# Shaping a minibinder against an Actinobacillus lipoprotein

The binder covers a largely helical surface of an Actinobacillus lipoprotein, where exposed leucines lie among acidic glutamates and neighbouring loops add aromatic and polar side chains. The structures and binding effects described here all come from model predictions, so experiments might show something different.

Target sequence: MKKYLFGSLCLFTCVSSLATPIPTELQNELQASGWKMQIDDAHDTVRIQLPYDNISPQKVRNLVLEACELIVLSDWQYRPSFQTLELRNASNNAGWRLSMSYADCDKAINLENSDPRLESRYFKDNLHRF

Starting binder, 64 residues: MDLDGLSLEEIEARFRDAIRRQRTRADALRLYLAFAPYIVLLGDFDDEGRRVLRRFFKAVRAVR

Computed backbone of the complex, before any changes:
Amino acid sequence: MKKYLFGSLCLFTCVSSLATPIPTELQNELQASGWKMQIDDAHDTVRIQLPYDNISPQKVRNLVLEACELIVLSDWQYRPSFQTLELRNASNNAGWRLSMSYADCDKAINLENSDPRLESRYFKDNLHRF
Amino acid sequence: MDLDGLSLEEIEARFRDAIRRQRTRADALRLYLAFAPYIVLLGDFDDEGRRVLRRFFKAVRAVR
């Protein structure tokens, strides 16, 4: 004899997290080129997965600056509010992380354009391999 | 777009020619995104490659 379980169907009102939409143009172009961007608003993180098996220390500063340019160039519906930028390898299992917001990205790009030595010091203690 | 086998100088020449035809910043951004992976992925992406992309970035921002 089977009992129908009319059990407590708790109507879970999912608390909607505001997700920052990635501009469609940016996402399509990145995906077509093998680049993947994800915004994790729950952890205030922008993740960019690159098609490298390894992201070497010699490349990472240039890749961070490029990621920042892509972010700053794009026509966001509203400015992304992230506090962390991650660059990940193709297998999504290793990479580099730094404390970086949209404003920090904009600042780093502008420092590179005006005084690359000041910009380089910006990264000295901020970049962490994982 | 077929940039395979081109040098950084040849890629930059192609970009400079193409960006002159872009009428909006959105179109210029699309062009930038199409070119950037060839510099980042196909070479070592050393400081020379970064300087090229920085010039491309400035060119995109200049489109009105």

The binder presents helices 2 and 3 and the loop between them. Its L29, Y32, L33, F57 and V60 gather around target L70 and L73, while loop residue F45 rests against target N62 and L63. Binder R30, R50 and R54 form salt bridges with the glutamates.

## The helices and the acidic surface

The first variant, R30T in helix 2, leaves predicted affinity about the same. Arginine pairs with target E25, whereas the short, neutral threonine only grazes target E29. The salt bridge therefore seems dispensable, though the starting design is retained.

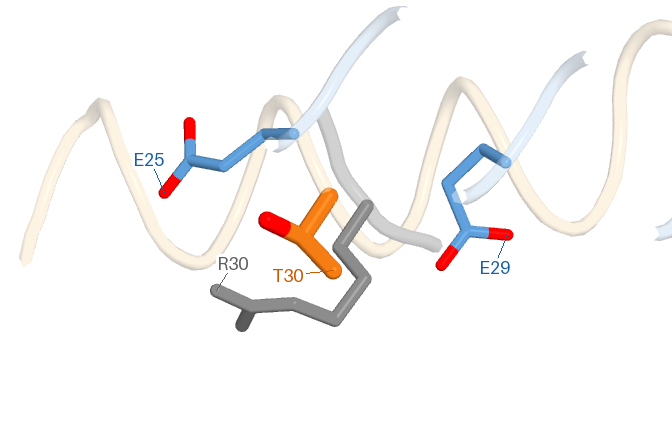
R30T near target E25 and E29, with the old side chain in gray, the new one in orange and target residues in blue. The close-ups each come from a single predicted structure, whose polar contacts are dashed; the description keeps to bonds found in a majority of the models.

Combining D46Y in the loop with R50Y in helix 3 gives a variant that is predicted to bind more weakly. D46 only brushes target N62, but R50 lies along target N62 and L65 and forms salt bridges with E66, E69 and E112. The variant cannot be placed reliably, so its contacts are unknown. Losing the positive charge is a plausible cause, but either tyrosine could contribute.

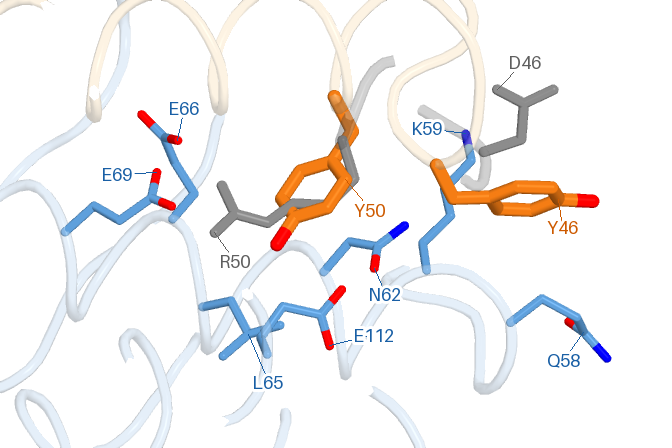
D46Y and R50Y, with target residues including N62, E66, E69 and E112.

The charge reversal R54E, in helix 3, is predicted to be tolerated, without a gain that would carry it forward. Arginine touches target E112 and N113 and forms a salt bridge with the former. Glutamate puts a like charge near E112 but hydrogen bonds to N113, which may offset the repulsion.

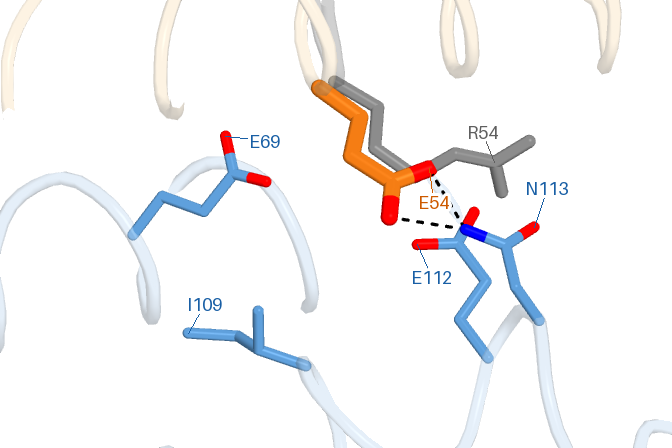
R54E beside target I109, E112 and N113.

With L33K in helix 2 and R50K in helix 3, predicted affinity decreases. L33 originally rests on target E29 and L70, and no dependable arrangement emerges for the lysines. One brings charge to a partly nonpolar site; the other keeps the charge of R50 but lacks its broad, hydrogen-bonding guanidinium group. Either could be responsible.

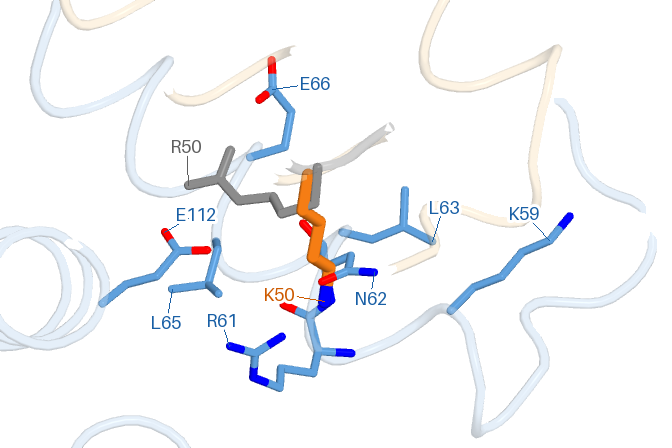
R50K, with the variant laid onto the earlier design's pose, near target N62, L65, E66 and E112.

R50L alone underperforms the starting design in silico. Leucine could in principle mimic the nonpolar stem of arginine against target L65, but it cannot replace the salt bridges. The binding mode is uncertain, yet this single mutation suggests that hydrophobic contact is not enough here.

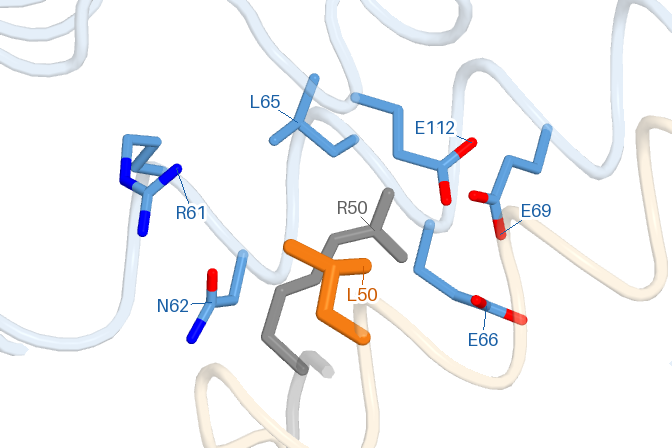
R50L among target N62, L65, E66, E69 and E112.

A36L, in helix 2, is predicted to bind more tightly. Alanine scarcely reaches target E66, while leucine settles against both E66 and L70. The larger side chain probably fills spare room, using the nonpolar stem of the glutamate as a packing surface. This variant becomes the best design so far.

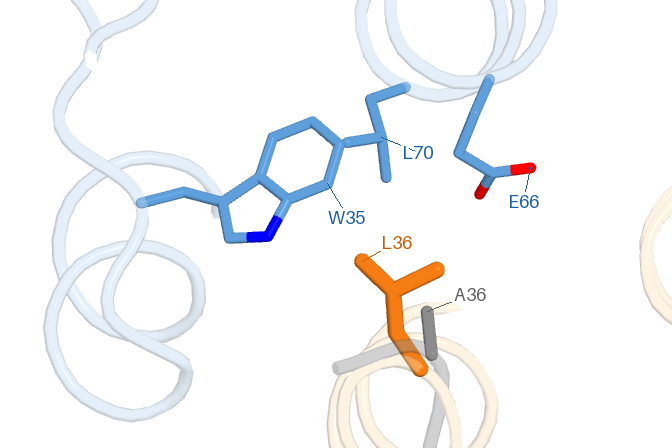
A36L near target W35, E66 and L70.

Adding V40N in helix 2 and R50Q in helix 3 makes predicted affinity decrease sharply. V40 had touched target W35 and made a backbone hydrogen bond with target Y52; the new side chains cannot be located with confidence. Asparagine makes a nonpolar contact site polar, and glutamine removes the charge facing the glutamates, but their effects cannot be separated.

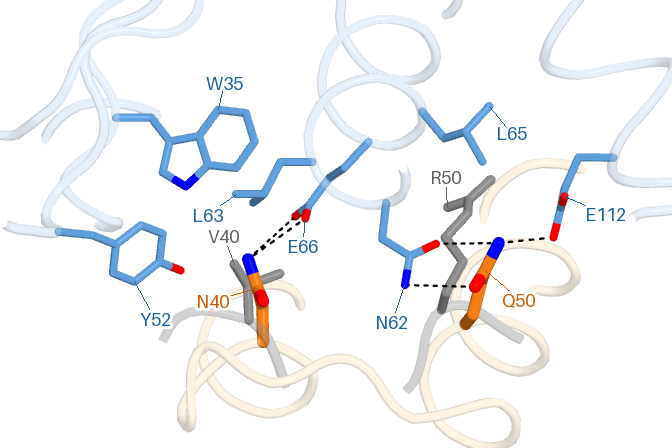
V40N and R50Q, with target W35, Y52, N62, E66 and E112.

The L36K variant is expected to be a much weaker binder than the best design so far. Leucine's packing against target E66 and L70 gives way to an unresolved binding mode. Although lysine might seem suited to a nearby glutamate, the cost of burying its charge beside L70 probably outweighs any attraction.

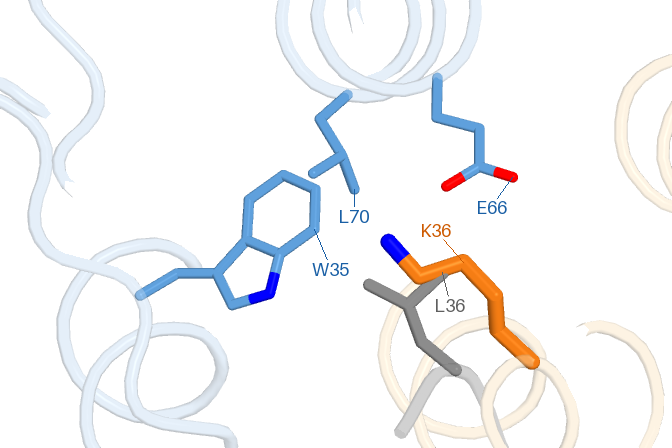
L36K near target W35, E66 and L70.

R50P is predicted to be severely damaging. Proline cannot form arginine's salt bridges, and it lacks the backbone NH that normally helps hold a helix together. It may thus disturb helix 3 as well, although there is no trustworthy model of the complex to confirm this.

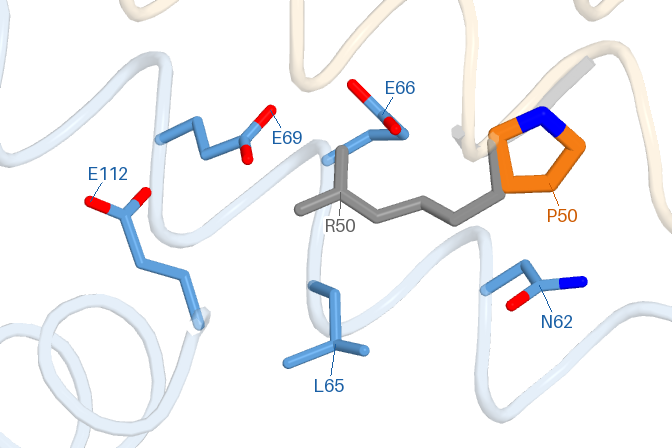
R50P among target N62, L65, E66, E69 and E112.

## The connecting loop and its neighbours

Predicted affinity increases greatly with the loop mutation F45H. Phenylalanine leans on target N62 and L63. Histidine keeps a flat ring, now against target Y52, K59 and L63, and hydrogen bonds to Y52 and E66, with a backbone hydrogen bond to N62. Its ring nitrogens appear to suit this partly polar site.

Elsewhere, binder D44 gains a salt bridge with target K59, while binder Y32 loses its hydrogen bonds to target E66 and E69, and binder L36 no longer touches E66. F45H joins A36L in the best design so far.

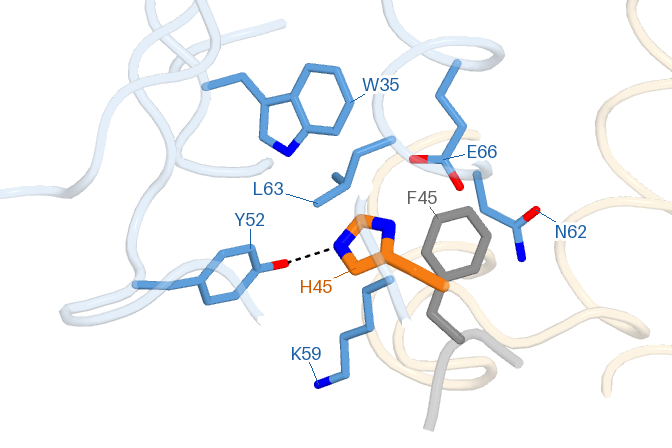
F45H surrounded by target Y52, K59, N62, L63 and E66.

D47S, at the start of helix 3, is predicted to bind more weakly. Aspartate hydrogen bonds to target N62, which serine hardly reaches. Being polar is apparently insufficient when the side chain is too short to meet its partner.

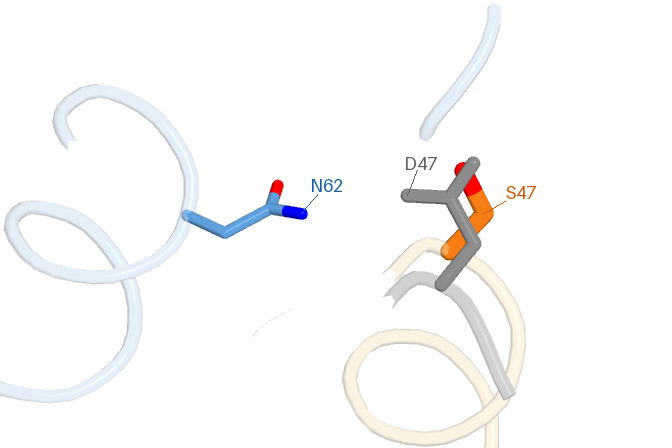
D47S beside target N62.

Pairing L29K in helix 2 with H45N in the loop underperforms by a wide margin in silico. Lysine still lies against target L73, as leucine did, but asparagine holds none of the histidine's contacts steadily. The salt bridge from binder D44 to target K59 disappears, as do the contacts of binder F57 with target V72 and binder V60 with target L73. New hydrogen bonds, from binder Y32 to target E69 and binder R61 to target N110, evidently do not compensate. A loosened loop is a likely explanation, though L29K may share the blame.

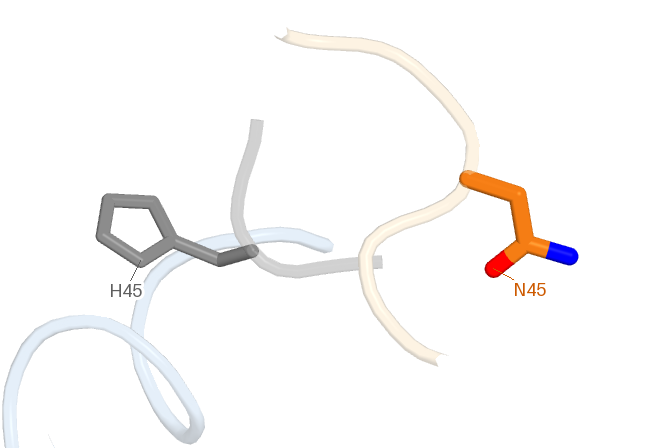
H45N, with the old binder laid onto the new pose and no target residue close enough to be drawn.

## Along helix 2

Together, L29M and Y32W leave predicted affinity essentially unchanged and are not kept. Methionine preserves the contact with target L73 and extends to S74, while tryptophan retains tyrosine's contacts with target L70 and L73 and adds E69. Binder R54 gains a hydrogen bond to the backbone of target N110, and binder R50 loses its packing against target E112. This patch seems to accept these alternative hydrophobic side chains without rewarding them.

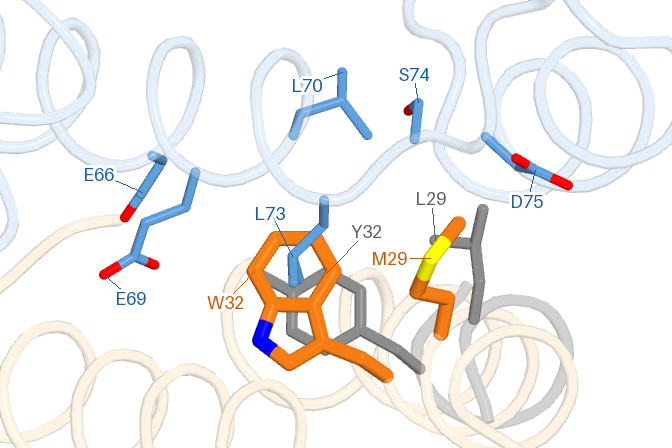
L29M and Y32W over target E69, L70, L73 and S74.

A34K is predicted to be neutral, so alanine stays. Both side chains make only glancing contact with target E29. An added positive charge seems to offer little unless it actually engages an acidic partner.

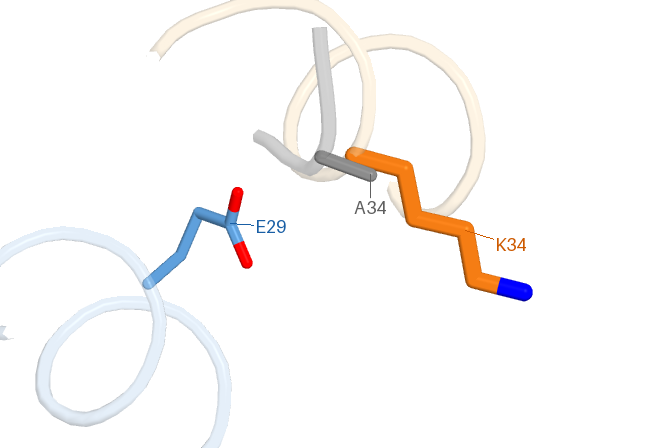
A34K beside target E29.

## The loop and the first turns of helix 3

The combination of G43S, at the end of helix 2, and R51Q, in helix 3, outperforms the best design so far in silico. Position 43 has no lasting contact with the target before or after. R51 has none either, but glutamine hydrogen bonds to target E112 and N113, while binder R50 gives up its packing against E112. The new amide bonds offer a reasonable explanation, although a contribution from serine cannot be excluded. Both mutations are carried forward.

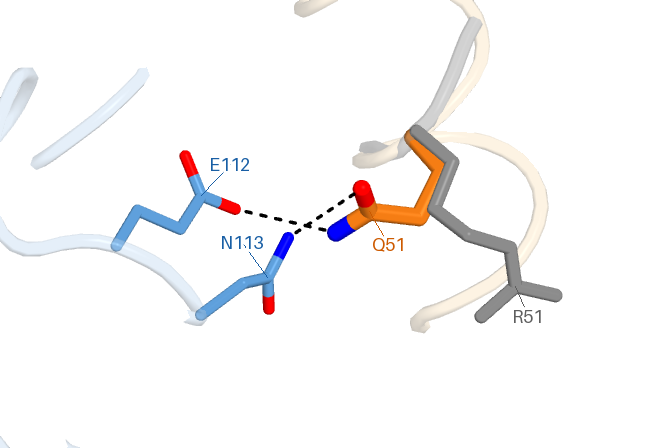
R51Q beside target E112 and N113.

On this background, the loop mutation D46P decreases predicted affinity. Aspartate and proline alike only skim target N62, but binder H45 loses its hydrogen bond and packing with target Y52, and binder D44 loses its salt bridge with target K59. Binder L36 and R50 gain packing against target W35 and E66, respectively. Proline's restricted backbone probably reshapes the loop at its neighbours' expense.

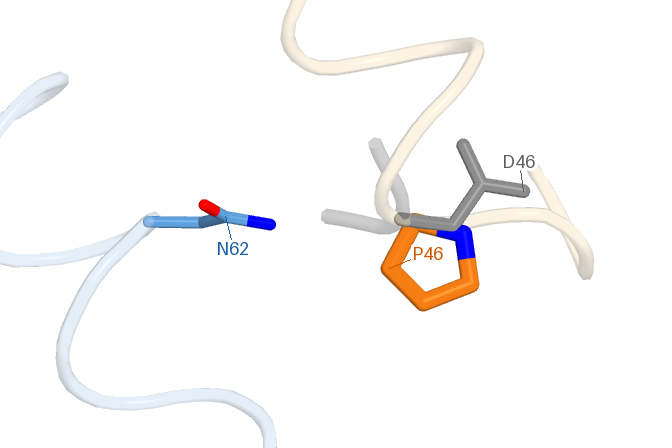
D46P beside target N62.

Restoring two starting residues with H45F and Q51R yields what is expected to be a weaker binder. Phenylalanine touches target W35, K59, L63 and E66 and keeps the backbone bond to N62, but cannot make histidine's side-chain hydrogen bonds. Arginine gives up glutamine's bonds to target E112 and N113. Binder Y32 and R50 gain polar interactions with target E66, as does binder D44 with target Y52, apparently without making up the difference. The result fits a role for the hydrogen bonds at positions 45 and 51 without isolating either.

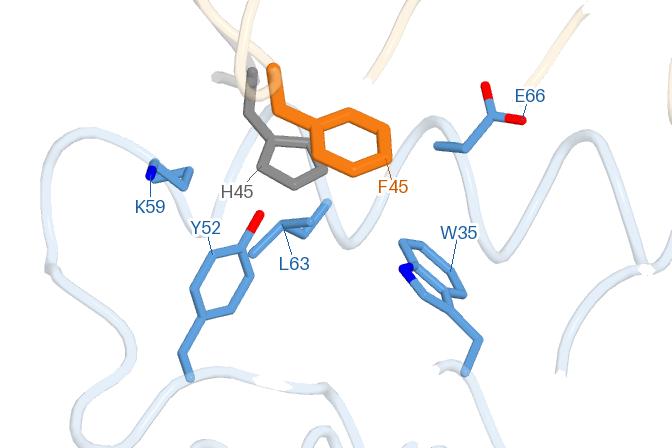
H45F among target W35, Y52, K59, L63 and E66.

## The near end of helix 2

With A26E, predicted affinity holds about level, and the mutation is not adopted. Alanine rests against target W76, whereas glutamate sits near the like charge of target E25. These contacts do not explain why there is no clear penalty.

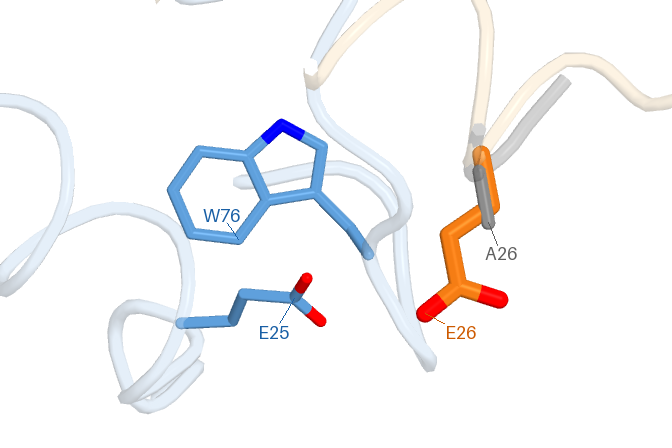
A26E near target E25 and W76.

## What the target asks of a binder

The best design overall carries A36L, G43S, F45H and R51Q. It is predicted to bind far more tightly than the starting design, and its interface is modelled with confidence.

Final binder: MDLDGLSLEEIEARFRDAIRRQRTRADALRLYLAFLPYIVLLSDHDDEGRQVLRRFFKAVRAVR

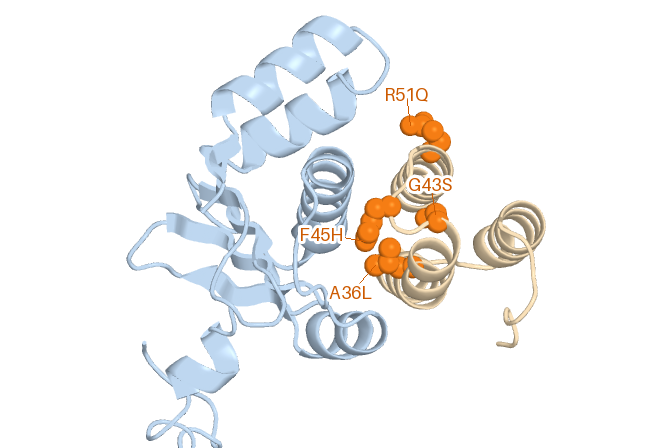
The whole final complex, with the target in pale blue, the binder in pale orange and side chains that differ from the start as orange spheres.

The predictions favor a nonpolar cover over target L70 and L73, supplied by binder L29, Y32, L36, F57 and V60. At binder position 36, leucine is preferred to alanine and strongly preferred to lysine. Methionine at 29 and tryptophan at 32 are tolerated together, while the roles of F57 and V60 rest on modelled contacts alone.

Beside this patch, the predictions favor well-placed polar groups: histidine at 45 to bond with target Y52 and E66, aspartate at 47 to reach target N62, and arginine at 50 to pair with target E69 and E112. Glutamine at 51, introduced with serine at 43, also appears useful, and the modelled loop keeps binder D44 paired with target K59.

The changes to avoid, by these predictions, are replacing R50, putting lysine at 36, shortening D47 to serine and placing proline at 46 or 50. The charge changes tried at binder positions 26, 30, 34 and 54 make little computed difference, so even on this acidic surface, the placement of a charge seems to matter more than the binder's net charge.